User: How does this 73-residue minibinder sit on its target, the bacterial hydrogenase maturation nickel metallochaperone HypA?

Target: MLDGNAAAGVLREVFAADMTMAFTSCAGCGTTYQLGELRLFASAMGMILRCPSCDMAMLRVGNIPNGYWLDLRGVQVIKVARA

Starting design: SKKLKRIINLILEFIFNMPGKKPKEVVIFLDKKKGTASAELEYDDDENAPSEEERKEIMKKLEKIAEKVLKED

Backbone model:
């Protein structure tokens, strides 16, 4: 099973910062995870990062001609640390 | 949403490139009903934190980011 660390390249192209160590809160259960800890599901249309606790689809990245489509439907809060 | 992605990225770009004191953490709150995001900045300690006036200006700029994107067609 792949995790969100395997999506680092795509996430770097979607977001303006390196997000693999960013924390996200699940909109379904409230549990907080680093993006790298989410369960990665890849398909022909893109990828889905799912909550390890409740299996909610937290973040979706889809391919489009001008880049990437981003769905954050399952995320309430994003925490990004500057080290 | 396309606008939400842009708001998040503009917030991140502003925070990571702004001059002055560096926040320990940026907390981005998503408002999916309005399709927008807001941010709060956390600093290591009071000595490393910006003044109340500096915080107000930073927050004002962050609010302008969201406003500009939401006005786009």
């Amino acid at each position: 099973m792949l995790d969100g660390n395997a999506a680092a390249g795509v996430l770097r192209e979607v977001f303006a910062a390196d997000m693999t160590m960013a924390f996200t809160s699940c909109a379904g259960c409230g549990t907080t995870y680093q993006l790298g800890e989410l369960r990665l599901f890849a398909s022909a249309m893109g990828m889905i990062l799912r909550c390890p606790s409740c299996d909610m689809a937290m973040l979706r990245v889809g391919n489009i001609p001008n880049g990437y489509w981003l769905d954050l439907r399952g995320v309430q809060v994003i925490k990004v640390a500057r080290a | 949403s396309k606008k939400l992605k842009r708001i998040i990225n503009l917030i991140l770009e502003f925070i990571f490139n702004m001059p002055g004191k560096k926040p320990k953490e940026v907390v981005i709150f998503l408002d999916k009903k309005k399709g927008t995001a807001s941010a709060e900045l956390e600093y290591d300690d009071d000595e490393n934190a910006p003044s109340e006036e500096e915080r107000k200006e930073i927050m004002k700029k962050l609010e302008k980011i969201a406003e500009k994107v939401l006005k786009e067609d």

Advisor: The structures and binding changes described here are all computed predictions, not measurements. The binder's first strand pairs with a target strand, its Lys24, Val26, Ile28 and Leu30 making backbone hydrogen bonds to target Arg82, Val80, Ile78 and Gln76. Its first helix covers a largely nonpolar patch that includes target Val14, Phe15, Ala16 and Leu70. Each candidate is made from, and compared with, the best binder so far, called the reference.

User: Leu30 packs against target Leu72, Val75 and Gln76, while loop residue Lys32 touches target Arg73 and bonds to the Val75 backbone. Is Leu30Met with Lys32Gln expected to enhance or reduce affinity?

Advisor: It is expected to reduce it, so the starting design stays. Met30 keeps its backbone bond but packs against target Leu72 and Ile78, and Gln32 bonds to the Leu72 backbone. Losing contact with target Val75 may be the cost.

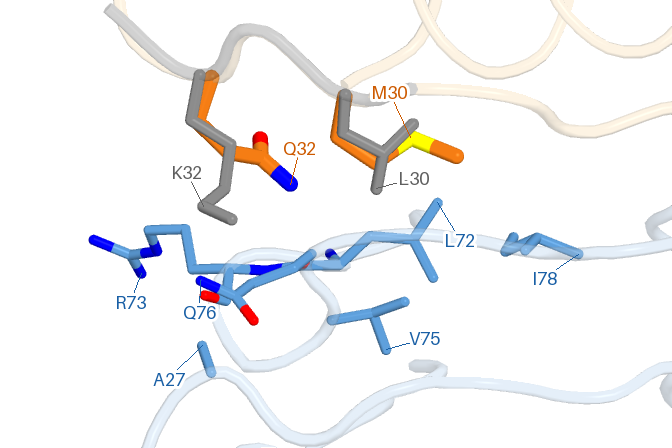
Leu30Met and Lys32Gln, with old side chains gray, new ones orange and target residues, including Leu72, Val75 and Ile78, blue. Here and below, any dashes link polar atoms that lie close in one sampled model; the text goes by what most predictions agree on, which may be fewer bonds.

User: In the first helix, Lys2 has no stable contact and Lys5 rests on target Val14 and Leu70. Evaluate Lys2Asn with Lys5Val.

Advisor: This candidate probably outperforms the reference, and both edits carry forward. Asn2 meets target Trp69, Val5 keeps target Leu70, and binder Lys22 and Asp44 gain bonds to target Arg82. Valine may suit the nonpolar patch better than a charged lysine, though neither edit is tested alone.

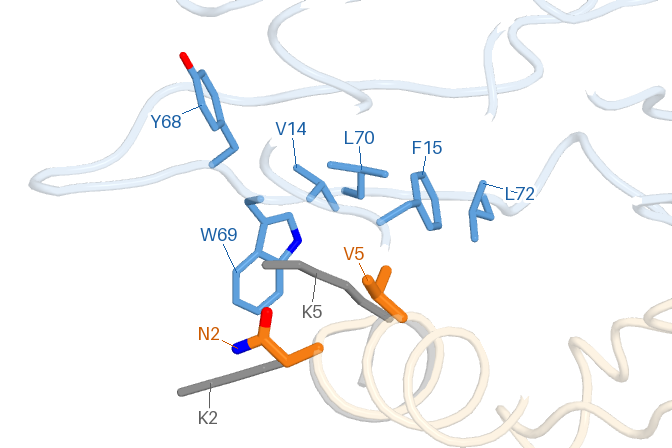
Lys2Asn and Lys5Val near target Val14, Trp69 and Leu70.

User: Further along that helix, Leu12 touches target Val80 and Glu13 target Ala16. Suppose Leu12Ala and Glu13Asp are introduced. What happens to binding?

Advisor: It would probably weaken greatly, so both are dropped. The binder cannot be placed reliably, leaving no contacts to interpret. Shorter side chains and aspartate's poor helix propensity might both contribute.

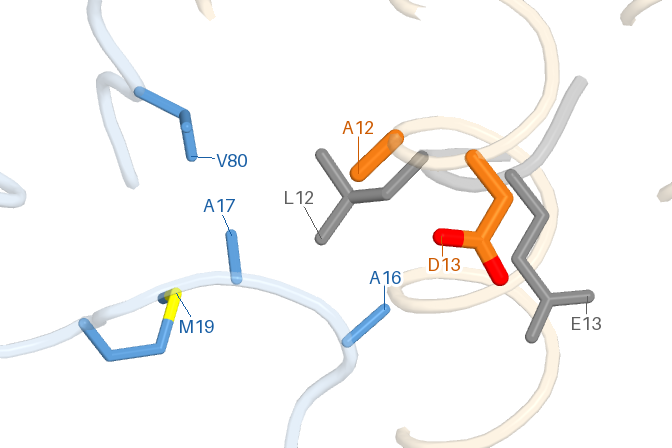
Leu12Ala and Glu13Asp with target Ala16, Met19 and Val80.

User: Val5 lies against target Leu70, and Lys32 against target Arg73. Does a candidate with Val5Ser and Lys32Arg bind more tightly or more loosely?

Advisor: Far more loosely, by prediction, so neither is kept. Ser5 still touches target Leu70, and Arg32 bonds to the backbone of target Arg73. The contacts hardly explain the drop, though polar serine may cover the nonpolar patch poorly.

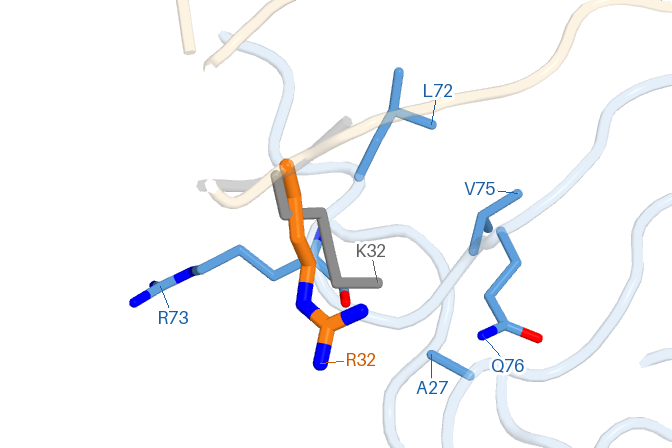
Lys32Arg near target Leu72, Arg73 and Val75.

User: Helix residues Glu13 and Phe16 touch target Ala16 and Val80, respectively. Would Glu13Met with Phe16Trp mature affinity?

Advisor: Yes, it is predicted to, and both join the reference. Met13 stays on target Ala16, Trp16 lies against target Ala81 and Arg82, and binder Val5 gains target Phe15. The larger ring may cover the end of the target strand better, and methionine may suit its nonpolar neighbour, but their shares are unknown.

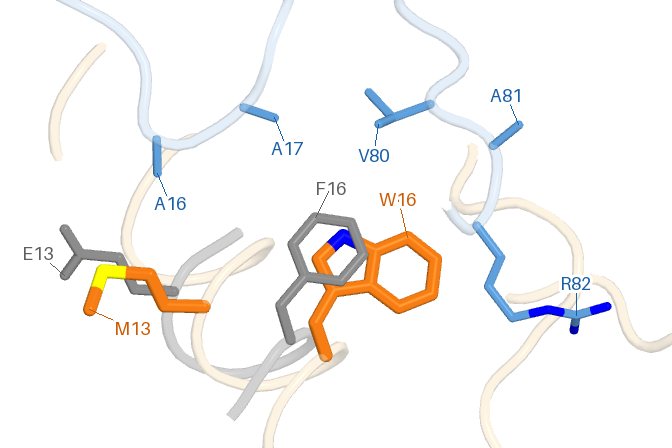
Glu13Met and Phe16Trp near target Ala16, Ala81 and Arg82.

User: Trp16 covers target Ala81 and Arg82, and the backbone of loop residue Lys22 bonds to that arginine. Is Trp16His with Lys22Met expected to enhance or reduce affinity?

Advisor: A reduction is expected, so the reference stands. Met22 adds packing against target Arg82, but His16 has no lasting contact, and binder Val5 and Leu12 lose target Phe15 and Val80. The smaller ring may anchor the helix less well.

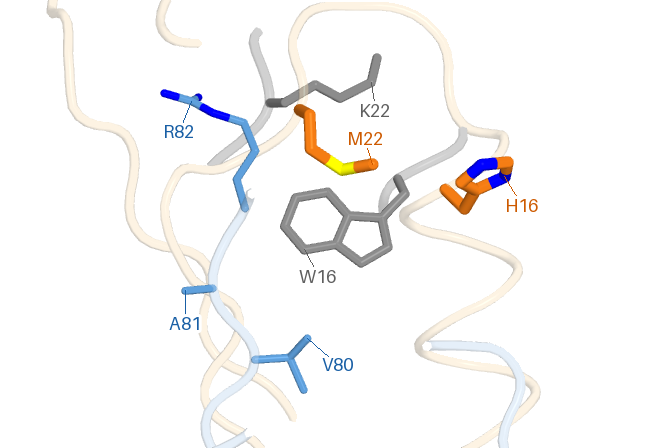
Trp16His and Lys22Met near target Val80, Ala81 and Arg82.

User: On the strand, Phe29 touches target Val77, and Leu30 target Leu72, Val75, Gln76 and Ile78. Evaluate Phe29His with Leu30Phe.

Advisor: The pair probably underperforms the reference and is set aside. His29 only grazes the target. Phe30 packs widely but loses the backbone bond to target Gln76, suggesting that bulk here disturbs the strand pairing.

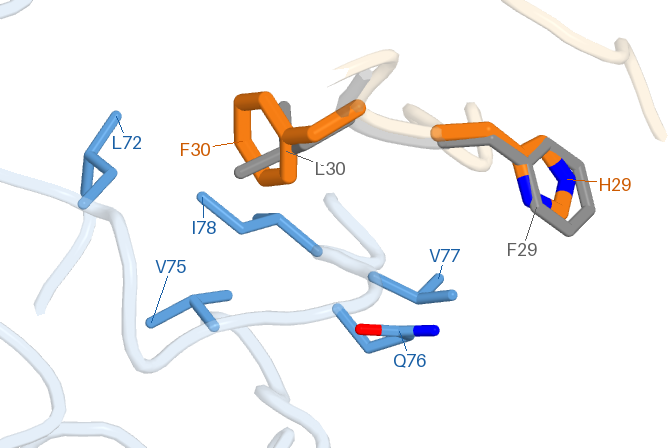
Phe29His and Leu30Phe near target Val75, Gln76 and Val77.

User: Lys32 touches target Arg73 and bonds to the backbone of target Val75. What would Lys32His alone do to binding?

Advisor: Binding would likely improve, and His32 enters the reference. It keeps both contacts and adds packing and a hydrogen bond to the backbone at target Leu72. A compact ring with polar nitrogens seems well suited to this target loop.

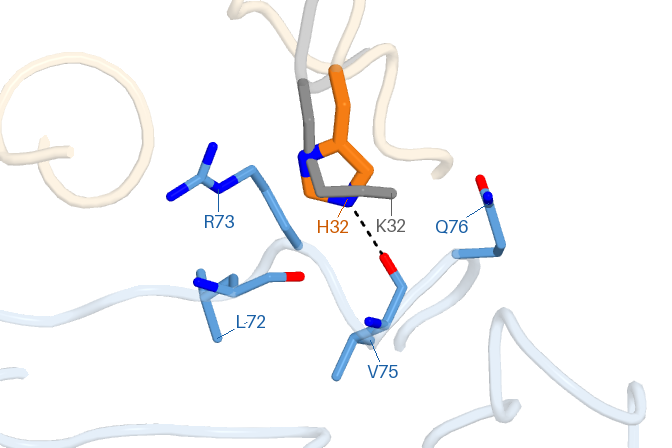
Lys32His near target Leu72, Arg73 and Val75.

User: At the binder's tip, Ser1 pairs backbone to backbone with target Leu70. Does Ser1Tyr bind more tightly or more loosely?

Advisor: It is predicted to bind much more loosely, so serine stays. Tyr1 loses the bond and merely brushes target Leu70. The large ring may keep the backbones apart.

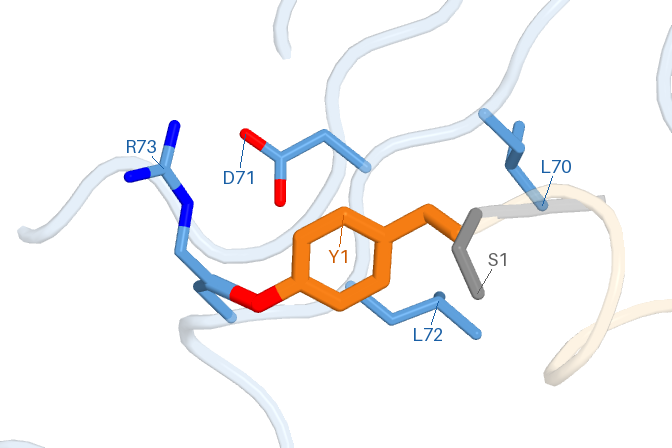
Ser1Tyr near target Leu70, Asp71 and Leu72.

User: Strand residue Ile28 shares a backbone bond with target Ile78. Would Ile28Leu count as affinity-maturing?

Advisor: No, predicted affinity stays flat, and isoleucine remains. Leu28 keeps the bond and adds packing against target Ile78. The backbone pairing may matter more than the choice between these similar side chains.

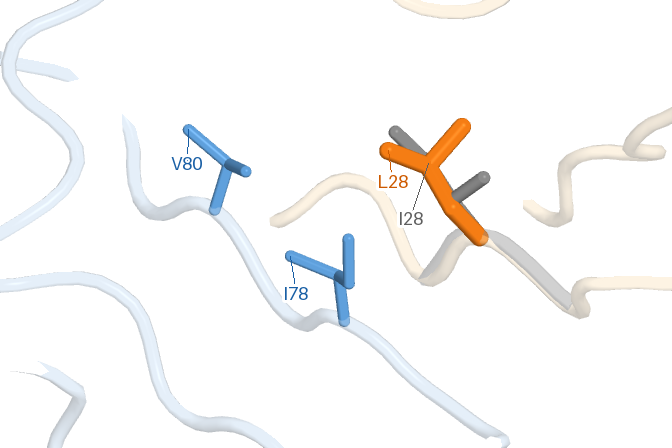
Ile28Leu near target Ile78 and Val80.

User: Loop residue Asp44 forms a salt bridge with target Arg82. Is Asp44Glu expected to enhance or reduce affinity?

Advisor: It is expected to do neither and is not adopted. Glu44 makes the same bridge, so either length of acidic side chain apparently serves.

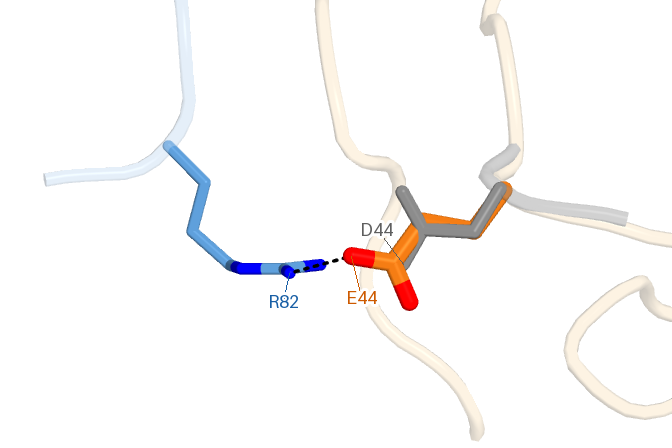
Asp44Glu beside target Arg82.

User: Lys24 pairs with the backbone of target Arg82, while Leu30 pairs with target Gln76 and packs against it, Val75 and Ile78. Evaluate Lys24Gln with Leu30Gln.

Advisor: This candidate probably falls far below the reference and is discarded. Gln24 keeps its bond, but Gln30 trades leucine's packing and pairing for a bond to the backbone of target Val75. Binder Pro23 also loses a bond to target Arg82. Polarity at position 30 is the likelier cause, though it is not isolated.

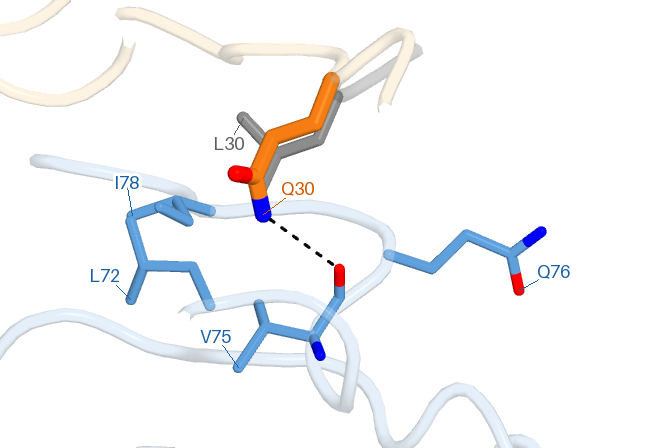
Leu30Gln near target Val75, Gln76 and Ile78.

User: Trp16 rests on target Ala81 and Arg82, and His32 engages target Leu72, Arg73 and Val75. Suppose Trp16Tyr and His32Pro are introduced. How does binding respond?

Advisor: It would probably weaken, so neither carries forward. Tyr16 finds no stable partner, and Pro32 retains only target Arg73. Proline cannot donate hydrogen bonds and tyrosine offers less surface than tryptophan, so either could be responsible.

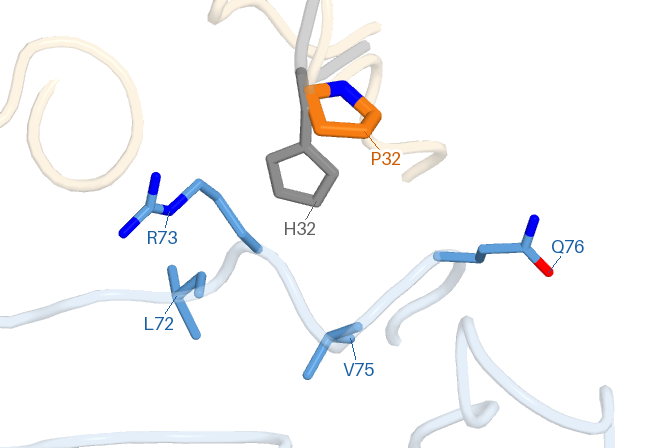
His32Pro near target Leu72, Arg73 and Val75.

User: Strand residue Glu25 lies against target Lys79. Does Glu25Leu tighten or loosen binding?

Advisor: Neither; it is modelled to bind about as well, and glutamate stays. Leu25 also reaches target Val80 and Ala81, but that may only offset losing a negative charge near the target's lysine.

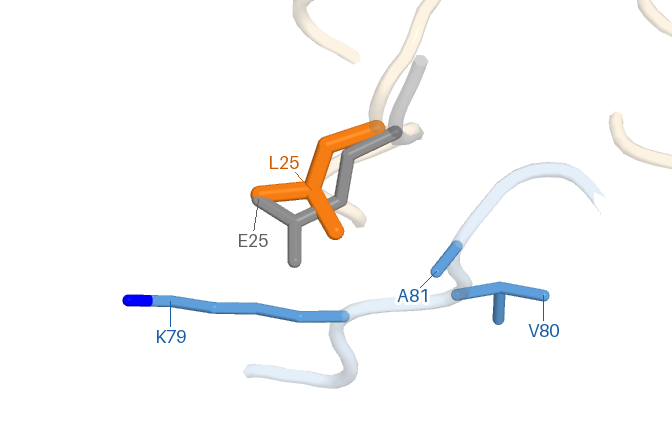
Glu25Leu near target Lys79, Val80 and Ala81.

User: Helix residue Ile8 packs against target Phe15. Would Ile8Trp mature affinity?

Advisor: No, it is predicted to erode affinity severely and is dropped. No reliable bound arrangement emerges, so the cause is uncertain, but tryptophan may be too large to fit between helix and target.

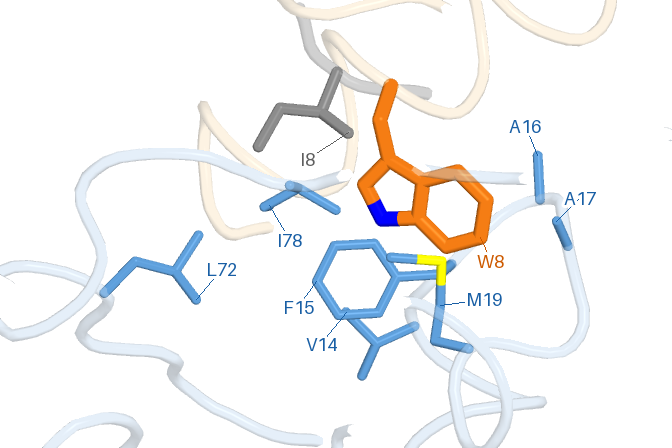
Ile8Trp laid onto the earlier design's pose, with target Phe15, Leu72 and Ile78.

User: Leu12 touches target Val80. Is Leu12Gln expected to enhance or reduce affinity?

Advisor: Neither is expected, and leucine remains. Gln12 lightly brushes target Ala16, Ala17, Met19 and Val80, while binder Trp16 picks up Val80, perhaps compensating. Leucine thus seems dispensable, and the earlier drop may reflect alanine's small size, Asp13 or both.

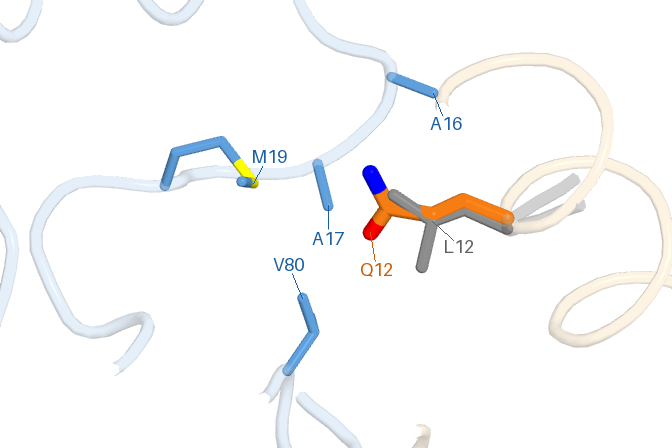
Leu12Gln near target Ala16, Ala17, Met19 and Val80.

User: Val5 sits against target Phe15 and Leu70. Evaluate Val5Met.

Advisor: It probably underperforms the reference, so valine stays. Met5 keeps both partners and adds target Val14, so the contacts do not explain the loss. A short, rigid, nonpolar side chain may fit better than a long, flexible one.

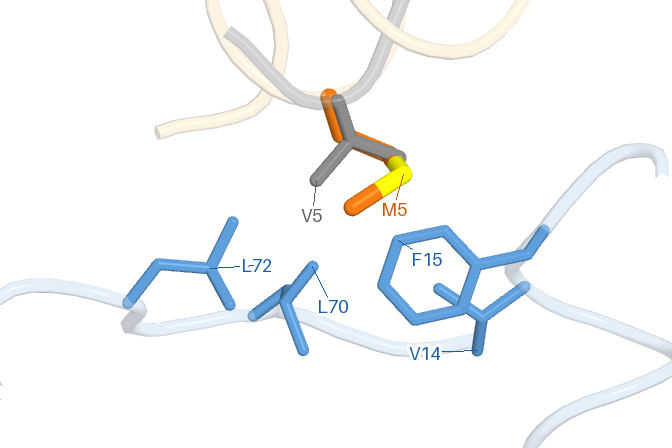
Val5Met near target Val14, Phe15 and Leu70.

User: Phe29 touches target Val77, and Leu30 target Val75, Gln76 and Ile78. What would happen to binding with Phe29Tyr and Leu30Asn?

Advisor: It would probably weaken, leaving the reference unchanged. Tyr29 keeps target Val77. Asn30 still pairs with target Gln76 and bonds to the Val75 backbone, but loses leucine's packing, which a polar bond may not replace.

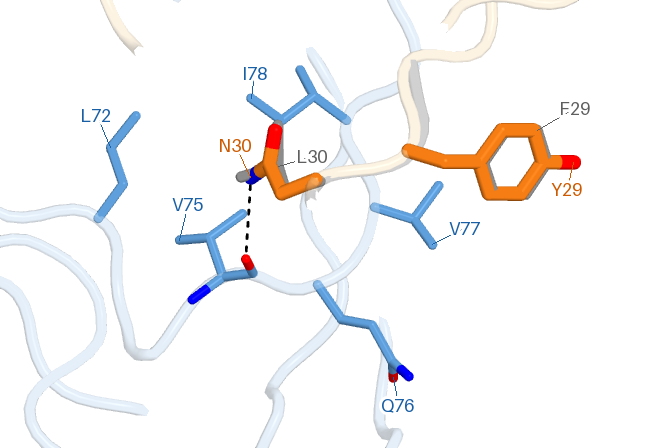
Phe29Tyr and Leu30Asn near target Val75, Gln76, Val77 and Ile78.

User: Which design is best overall?

Advisor: The one carrying Lys2Asn, Lys5Val, Glu13Met, Phe16Trp and Lys32His. It is predicted to bind far better than the start, with a confidently modelled interface.

Final design: SNKLVRIINLILMFIWNMPGKKPKEVVIFLDHKKGTASAELEYDDDENAPSEEERKEIMKKLEKIAEKVLKED

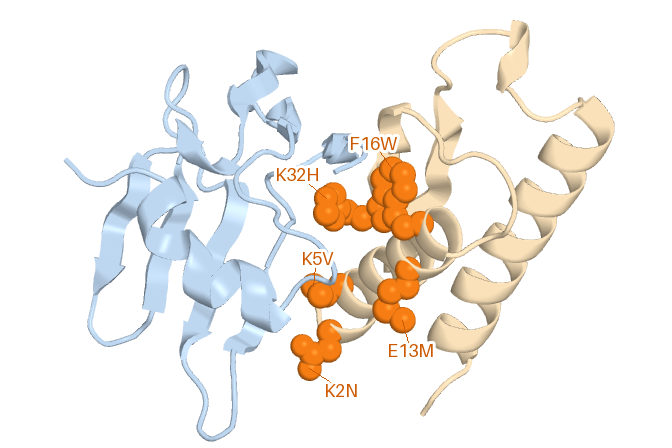
The final complex, with the target pale blue, the binder pale orange and side chains that differ from the start as orange spheres.

User: What does this target want from a binder?

Advisor: The predictions favor a strand paired through binder positions 24, 26, 28 and 30, beside a helix that covers the nonpolar patch and bonds through Asn9 to the backbone of target Val14 and Ala16. On that helix they favor compact nonpolar residues, Val5 and Ile8, against target Phe15, and Met13 together with a broad Trp16 ring over target Ala81 and Arg82.

At one end of the strand, they favor Leu30 for nonpolar packing, although every replacement comes with a second edit, and His32 for bonding to the target loop. At the other, target Arg82 is held by binder backbone groups and an acidic residue at 44. Positions 12, 25 and 28 tolerate the single edits tried, with no predicted gain.

The predictions argue against bulky rings at 1 and 8, long or polar side chains at 5, smaller rings at 16, polar or larger residues at 30, and shortening 12 and 13 together. Extra contacts alone do not ensure better predicted binding.